The target is small ribosomal subunit protein bS6 from Limosilactobacillus fermentum, with this sequence: METRKYEITYIIRPDIEESAKSELVARFDKILADNGATVVDSADWDTRRFAYQIGKYTEGTYHIVNVTADSDASLNEFDRLAKFSDDILRHMIVKRG

Our starting design is a minibinder of 76 residues: GEPEEIDYEEFYKILRSADKVRILRISPGRTELFIEYEKDGKVRRVVLKISDPHFAPLLVSKVKKFHPDVPDEFLQ

Predicted structure:
């Protein structure tokens, strides 16, 4: 059984209220854990101005989650739900190993 | 020669294993990251395709974290 390492980066809208942001992060960490991933690390990287806008937003907060998983199930569910979130502007899932 | 296209898994392997990153460049439009690096006395050139330009600063930051001495060239 091969364990896979994934890094998920998502950009959170800058005007989110802090408790709502904490709940969002916890919810998406739980989505990953409930679907077969182990969350190794979940932390903000930086808040940055964009080279070009995403909708009305000129900046956002980058959050990075490192996980291990034996399949892609958790990543597929993350991807599906992130696309429907009004608070996540962009996300990227990369395999590290 | 032409740089070899790599994926993200190979990108991280290069960051961990390279002796030195000599050149780090981002393409216009922030769709490609060009890396020239040394490993075991040999110089290699690779390109990483960036699916969403909004993540280019993060990828640059990762290279600089592993190789802080890399020249800071044109990351605008």
């Amino acid at each position: 059984m091969e364990t896979r390492k994934y890094e998920i980066t998502y950009i959170i809208r800058p005007d989110i209220e802090e408790s709502a942001k904490s709940e969002l992060v916890a919810r998406f960490d739980k989505i990953l854990a409930d679907n077969g991933a182990t969350v190794v690390d979940s932390a903000d990287w930086d808040t940055r101005r964009f080279a070009y806008q995403i909708g009305k937003y000129t900046e956002g907060t980058y959050h990075i989650v490192n996980v291990t998983a034996d399949s892609d199930a958790s990543l597929n569910e993350f991807d599906r739900l992130a696309k429907f979130s009004d608070d996540i502007l962009r996300h990227m899932i990369v395999k590290r190993g | 020669g032409e740089p070899e296209e790599i994926d993200y898994e190979e990108f991280y392997k290069i960051l961990r294993s390279a002796d030195k990153v000599r050149i780090l460049r981002i393409s216009p439009g922030r769709t490609e990251l060009f890396i020239e690096y040394e490993k075991d006395g040999k110089v290699r050139r690779v390109v990483l395709k960036i699916s969403d330009p909004h993540f280019a600063p993060l990828l640059v930051s990762k290279v600089k974290k592993f190789h802080p001495d890399v020249p800071d060239e044109f990351l605008q």

The site is a face of the target's beta sheet and an adjoining loop. The binder's second helix lies across it, setting Phe55 and Leu58 on a largely nonpolar patch that includes the target's Ile11, Trp45, Ile64 and Met92, while binder His54 meets the loop around target Tyr52. The binder's first helix covers the target's strand from Val94 to Gly97. Charged target residues, among them Glu7, Arg48, Arg90 and Arg96, border the patch.

Every structure and outcome here is a computational estimate, and none has been measured. Each round makes one or more swaps in the best binder so far, which we call the reference.

We begin with phenylalanine 55 to serine, which comes out far behind in the prediction. The phenyl ring sits among the target's Thr9, Ile11, Tyr62, Arg90, His91 and Met92. With serine, the binder can no longer be placed reliably, probably because a small polar group leaves that broad surface uncovered.

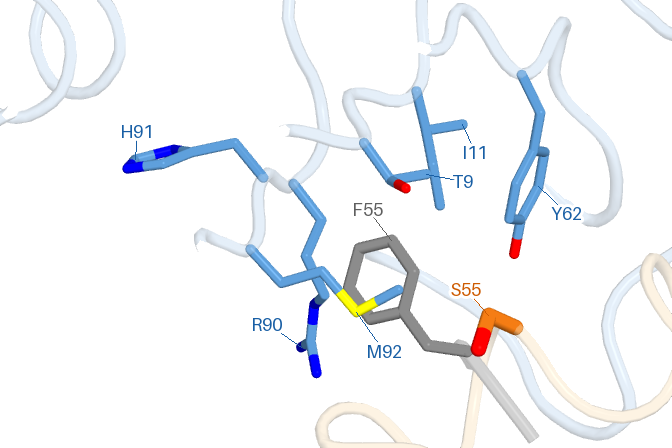
Phenylalanine 55 to serine, with the old side chain gray, the new one orange, and target Thr9, Ile11, Tyr62, Arg90, His91 and Met92 blue. These views use one predicted model apiece and draw its polar contacts as dashes; a bond that most other predictions lack is treated as absent in the text.

Round two tries phenylalanine 55 to valine, and the prediction puts it far behind too. Of the ring's partners, valine reaches only Met92. Hydrogen bonds appear elsewhere, from binder Ser61 to target Trp45 and from the backbone of binder Leu75 to target Arg48, without making up the loss. Being nonpolar is apparently not enough here.

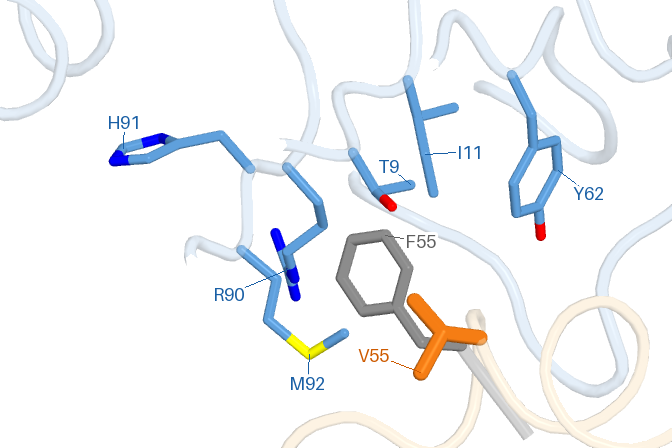
Phenylalanine 55 to valine, beside target Ile11, Tyr62 and Met92.

Next is glutamate 9 to tyrosine, in the first helix, and it comes out behind. Glutamate rests against the target's Lys95 and Gly97. Tyrosine keeps both and adds Arg96, and binder Ser61 again bonds to target Trp45. These contacts don't explain the setback, though a negative charge may suit this basic stretch.

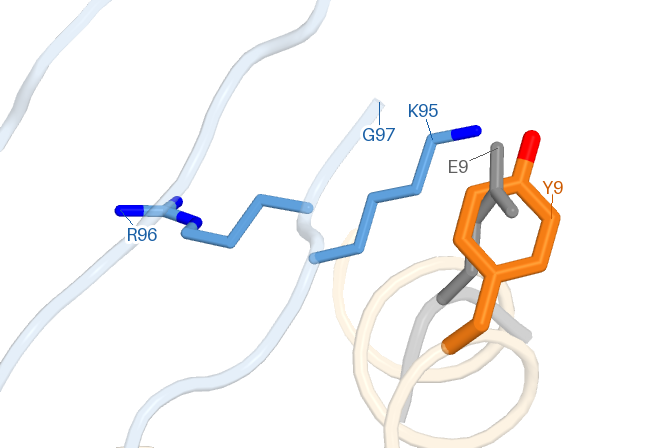
Glutamate 9 to tyrosine, with target Lys95, Arg96 and Gly97.

Round four combines arginine 30 to alanine, histidine 54 to isoleucine and phenylalanine 55 to leucine. The design falls far behind in the prediction. In a binder loop, Ala30 lets go of target Ala51. Ile54 stays against the target's loop and adds Ile11, but cannot make histidine's hydrogen bond to the Tyr52 backbone. Leu55, like valine, reaches only Met92. That resemblance is suggestive, but the swaps can't be judged separately.

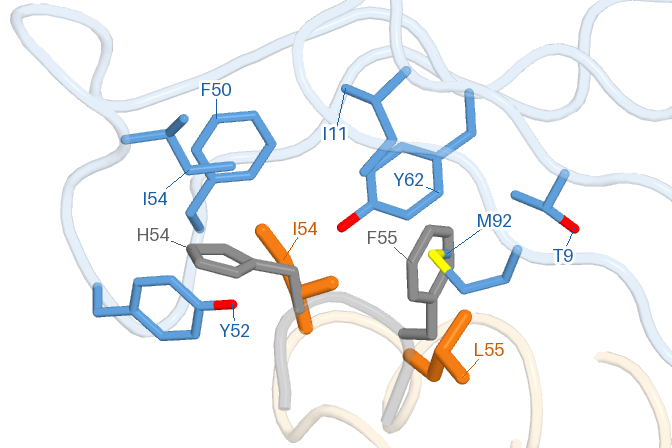
Histidine 54 to isoleucine and phenylalanine 55 to leucine, near target Phe50, Tyr52, Tyr62 and Met92.

Now take tyrosine 12 to glutamine, leucine 58 to histidine and serine 61 to leucine, which together come out far behind. In the reference, Tyr12 hydrogen-bonds to target Glu7 and leans on Arg96, Leu58 nestles among target Thr9, Trp45 and Ile64, and Ser61 also touches Trp45. The variant has no dependable modelled position. Burying a polar histidine in leucine's place is one plausible cause.

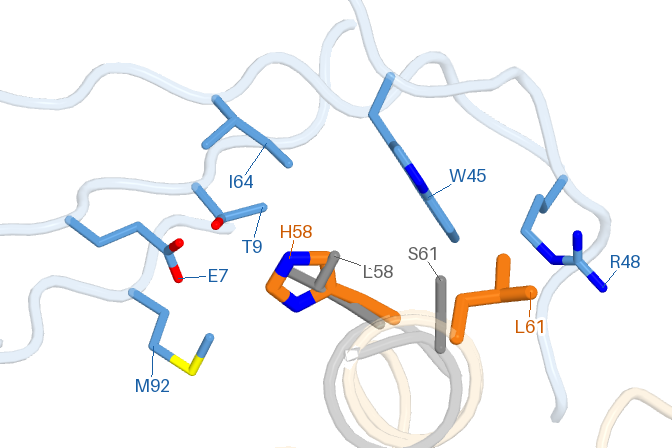
Leucine 58 to histidine and serine 61 to leucine, with target Thr9, Trp45 and Ile64.

Round six is tyrosine 8 to phenylalanine, and it comes out ahead in the prediction. This first-helix ring loses its hydroxyl, keeps its contact with target Val94 and gives up Met92. The contacts offer no clear reason for a gain, though a plain ring may be easier to bury against nonpolar neighbors. The Phe8 design becomes the reference.

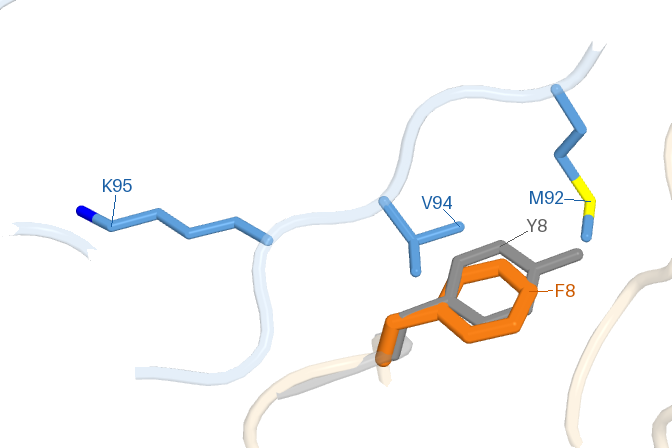
Tyrosine 8 to phenylalanine, beside target Met92, Val94 and Lys95.

On that background come arginine 30 to leucine, phenylalanine 55 to asparagine and leucine 58 to tryptophan. The prediction leaves them far behind. The old residues meet target Ala51 and the nonpolar patch on the sheet, and without them the binder's placement is uncertain. A polar amide at 55 and extra bulk at 58 could each spoil the fit.

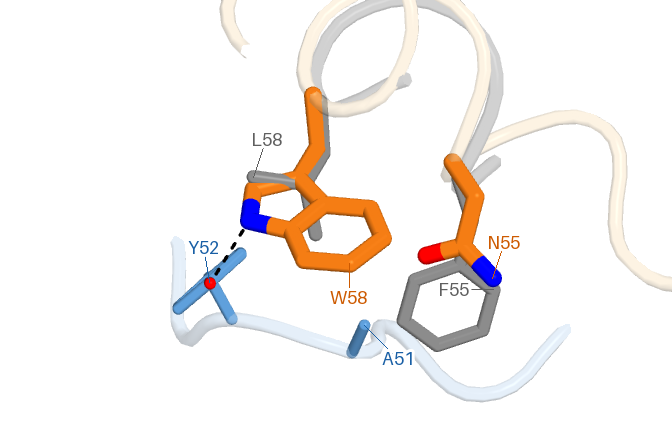
Phenylalanine 55 to asparagine and leucine 58 to tryptophan, with the old binder overlaid on the new pose and target Ala51 and Tyr52 drawn.

Round eight, with histidine 54 to tryptophan, leucine 59 to lysine and phenylalanine 66 to glutamine, also lands far behind. Trp54 preserves histidine's contacts and adds target Arg90. Leu59 only grazes target Met92, whereas Lys59 forms a salt bridge with Glu7. Position 66 stays off the target, and binder Pro53 loses target Tyr52. Little here explains so large a drop, though polar residues at 59 and 66 might disturb the binder's own packing.

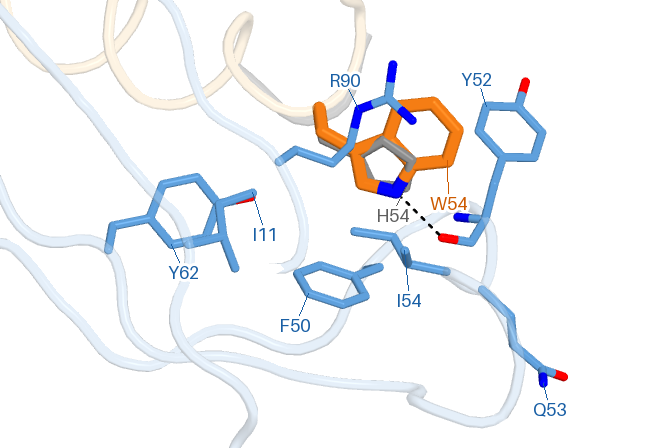
Histidine 54 to tryptophan, among target Phe50, Tyr52, Ile54, Tyr62 and Arg90.

Then we have tyrosine 12 to phenylalanine, leucine 59 to tyrosine and serine 61 to alanine. This set comes out ahead in the prediction. Phe12 still lies against target Arg96 and Ala61 against Trp45, although the old hydroxyls' bonds to Glu7 and Trp45 are gone. Tyr59 settles onto target Met92, binder Phe8 regains that same methionine, and binder Glu9 forms a salt bridge with Lys95. Better nonpolar coverage may outweigh the lost bonds. All three swaps share the credit and go forward.

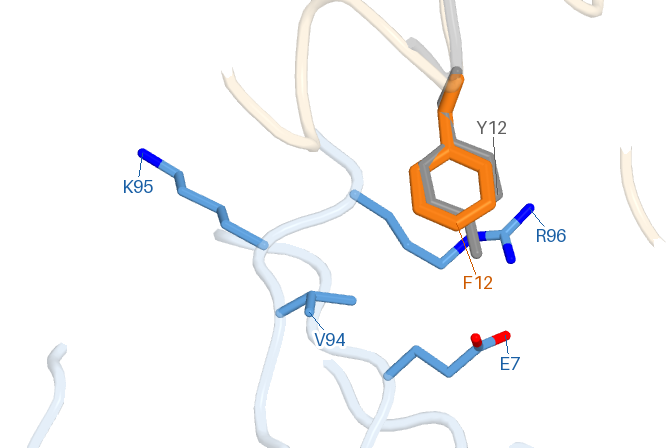
Tyrosine 12 to phenylalanine, with target Glu7, Val94, Lys95 and Arg96.

Round ten brings lysine 49 to tyrosine, alanine 56 to methionine and aspartate 72 to valine, and edges slightly ahead. Positions 49 and 72 are in binder strands and 56 is in the second helix, and none engages the target consistently, before or after. Elsewhere, the backbone of binder Pro28 gains a hydrogen bond to target Tyr52, which binder Arg30 now touches too. The benefit may therefore be indirect. This design is the new reference.

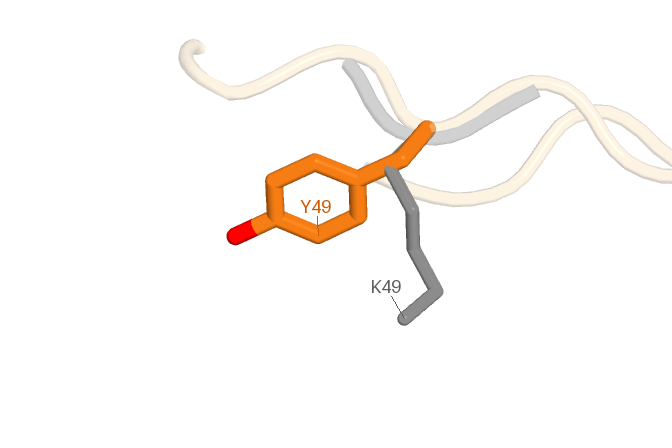
Lysine 49 to tyrosine, with no target residue near enough to draw.

With histidine 54 to glutamate, phenylalanine 55 to tyrosine and proline 57 to glycine, the design drops far behind in the prediction. These swaps disturb His54's hold on the target's loop, Phe55's seat on the sheet and Pro57's contact with target Arg48, and no convincing arrangement emerges. Added polarity and a more flexible helix could both contribute.

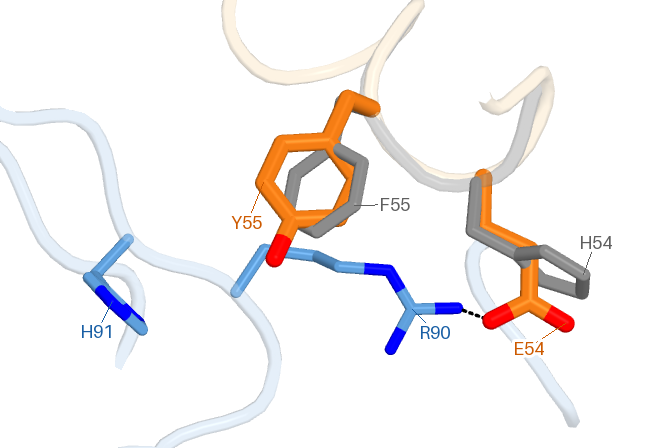
Histidine 54 to glutamate and phenylalanine 55 to tyrosine, with the old binder overlaid on the new pose, near target Arg90 and His91.

Round twelve makes phenylalanine 8 to tyrosine, phenylalanine 55 to serine and lysine 62 to aspartate. It comes out far behind, with no trustworthy placement. The first swap undoes an earlier gain beside target Val94, and the second removes the central ring. Lys62 forms a salt bridge with target Glu7, which aspartate would be expected to repel, though it would also remove a positive charge near target Arg96.

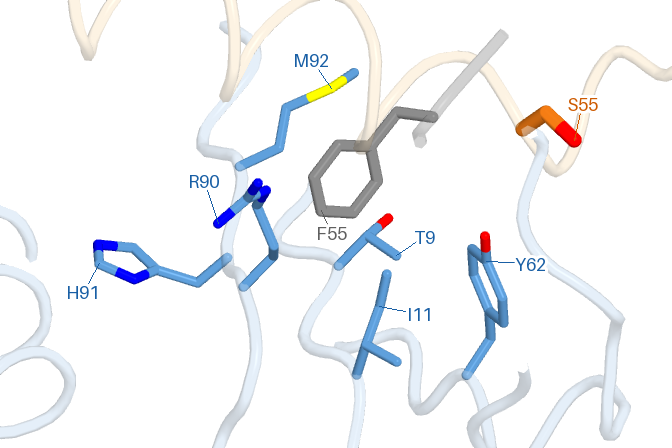
Phenylalanine 55 to serine, with target Thr9, Ile11, Tyr62 and Met92.

Lysine 39 to leucine, on its own, comes out about level in the prediction. The position lies in the binder's second strand, where neither side chain makes lasting contact with the target, so its charge seems to matter little. The reference keeps lysine.

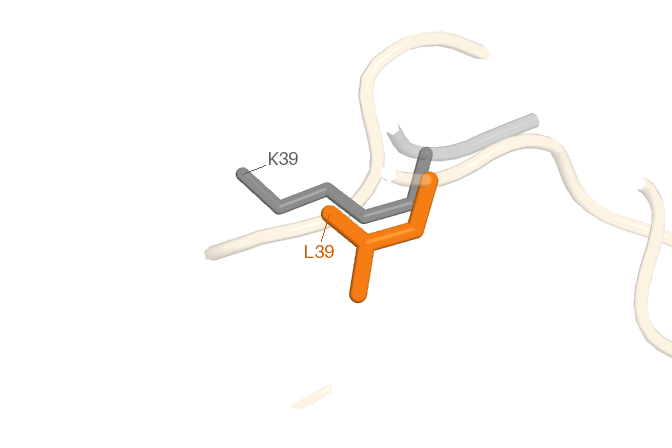
Lysine 39 to leucine, with no target residue within drawing range.

Round fourteen returns to phenylalanine 55 to serine alone, and again it trails far behind. Without the ring against target Ile11, Tyr62 and their neighbors, the modelled complex is unreliable. The gains since the first round apparently cannot stand in for this anchor.

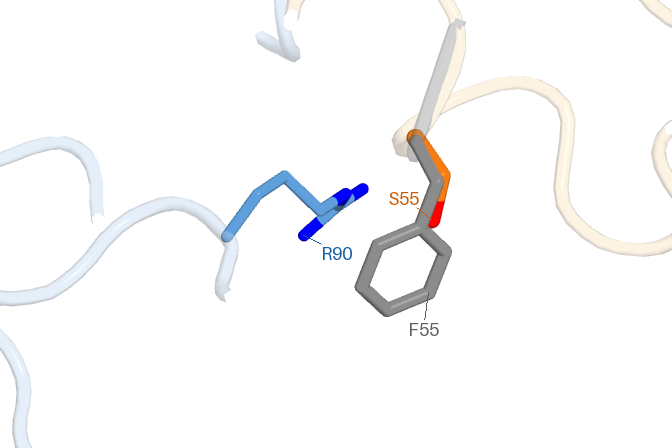
Phenylalanine 55 to serine, with the old binder overlaid on the new pose and target Arg90 drawn.

Next come phenylalanine 8 to tyrosine, arginine 30 to phenylalanine and leucine 58 to tryptophan, which the prediction places far behind. Trp58 hydrogen-bonds to target Glu7 and Thr9 and reaches Met92 and Val94, but abandons leucine's partners Trp45 and Ile64. Binder Tyr8 comes off the target, Glu9 no longer rests on target Lys95 and Gly97, and Phe30 keeps Ala51 but loses Tyr52. Perhaps the large indole crowds out the first helix.

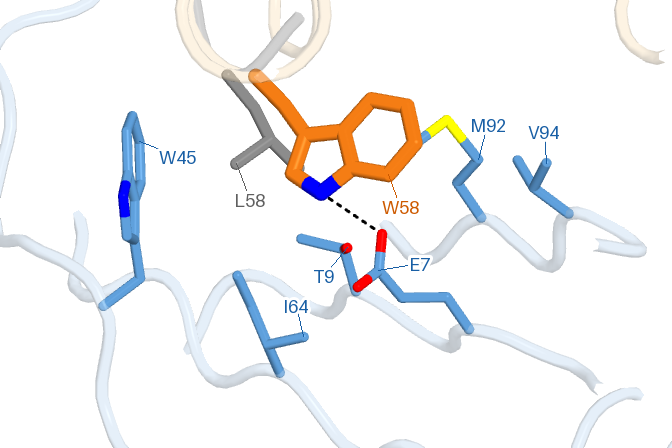
Leucine 58 to tryptophan, among target Glu7, Thr9, Trp45, Ile64, Met92 and Val94.

Round sixteen joins phenylalanine 12 to tyrosine, isoleucine 50 to tryptophan and phenylalanine 55 to tyrosine. It comes out far behind. Tyr12 recovers its bond to target Glu7, and Trp50, in a binder loop, touches Met92 as isoleucine does. Tyr55 bonds to the backbone of target His91 and Met92 but loses Ile11, Tyr62 and Arg90. Satisfying the hydroxyl may pull the ring from its seat, although the other swaps could contribute.

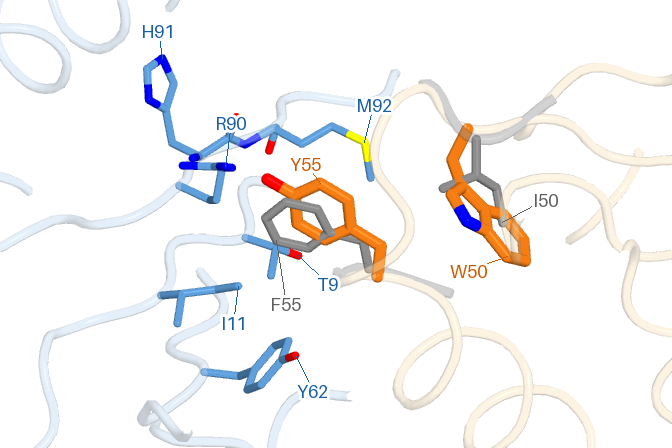
Phenylalanine 55 to tyrosine and isoleucine 50 to tryptophan, with target Ile11, Tyr62, His91 and Met92.

Phenylalanine 12 to glutamate, arginine 30 to tryptophan and proline 57 to glutamate together run about even with the reference. Glu12 and Glu57 turn simple contacts into salt bridges with target Arg96 and Arg48, and binder Tyr59 gains a hydrogen bond to Glu7. Against that, binder Trp30 and Pro28 no longer engage target Tyr52, and Phe8 slips off Met92. Gains and losses may cancel, and the swaps are not kept.

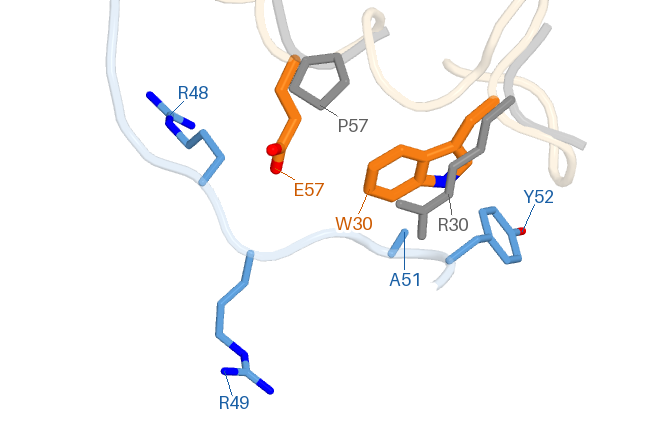
Proline 57 to glutamate and arginine 30 to tryptophan, beside target Arg48, Arg49, Ala51 and Tyr52.

Round eighteen tries proline 53 to arginine, tyrosine 59 to arginine and alanine 61 to glycine, and comes out behind in the prediction. Arg53 keeps proline's contact with target Tyr52. Arg59 trades Met92 for a salt bridge with Glu7, Gly61 scarcely reaches Trp45, and binder Ile50, Pro28 and Arg30 lose contacts too. Thinner nonpolar coverage and a less stable helix are both possible causes.

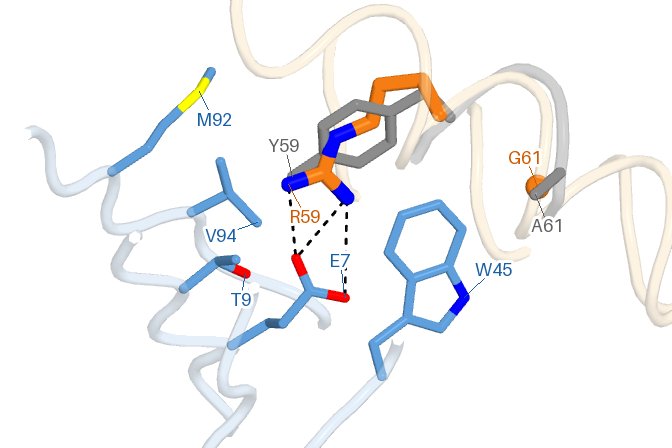
Tyrosine 59 to arginine and alanine 61 to glycine, with target Glu7, Trp45 and Met92.

The best design overall is therefore the one from round ten: GEPEEIDFEEFFKILRSADKVRILRISPGRTELFIEYEKDGKVRRVVLYISDPHFMPLYVAKVKKFHPDVPVEFLQ

It carries Phe8, Phe12, Tyr49, Met56, Tyr59, Ala61 and Val72. In the prediction it comes out far ahead of the start, with a confidently modelled interface.

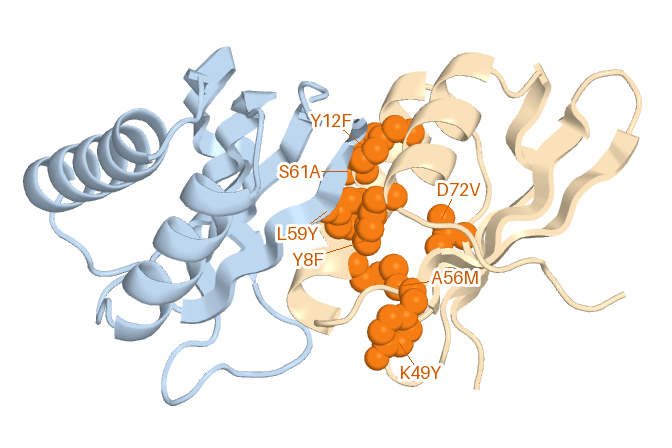
The final complex, with the target pale blue, the binder pale orange and the side chains that differ from the start as orange spheres.

So what does this target want from a binder? Above all, the predictions favor phenylalanine at binder position 55, spread over the sheet around target Ile11, Tyr62 and Met92. Serine and valine each fall far behind alone, and leucine, asparagine and tyrosine do so in combinations. Beside it, the favored design keeps His54 bonded to the target's loop and a medium-sized, nonpolar Leu58 against Trp45 and Ile64, though neither is tested alone.

Around that center, the predictions favor phenylalanine at 8 and, as a group, Phe12, Tyr59 and Ala61, covering target Val94, Arg96, Met92 and Trp45. At the rim they prefer glutamate to tyrosine at 9, and the best design retains salt bridges from binder Asp52 to target Arg90 and from binder Lys62 to target Glu7.

They argue against shrinking position 55 and, less directly, against polar groups there, histidine or tryptophan at 58, and positive charge at 59. In these models, new hydrogen bonds and salt bridges do not rescue a design that gives up its close nonpolar fit on the sheet.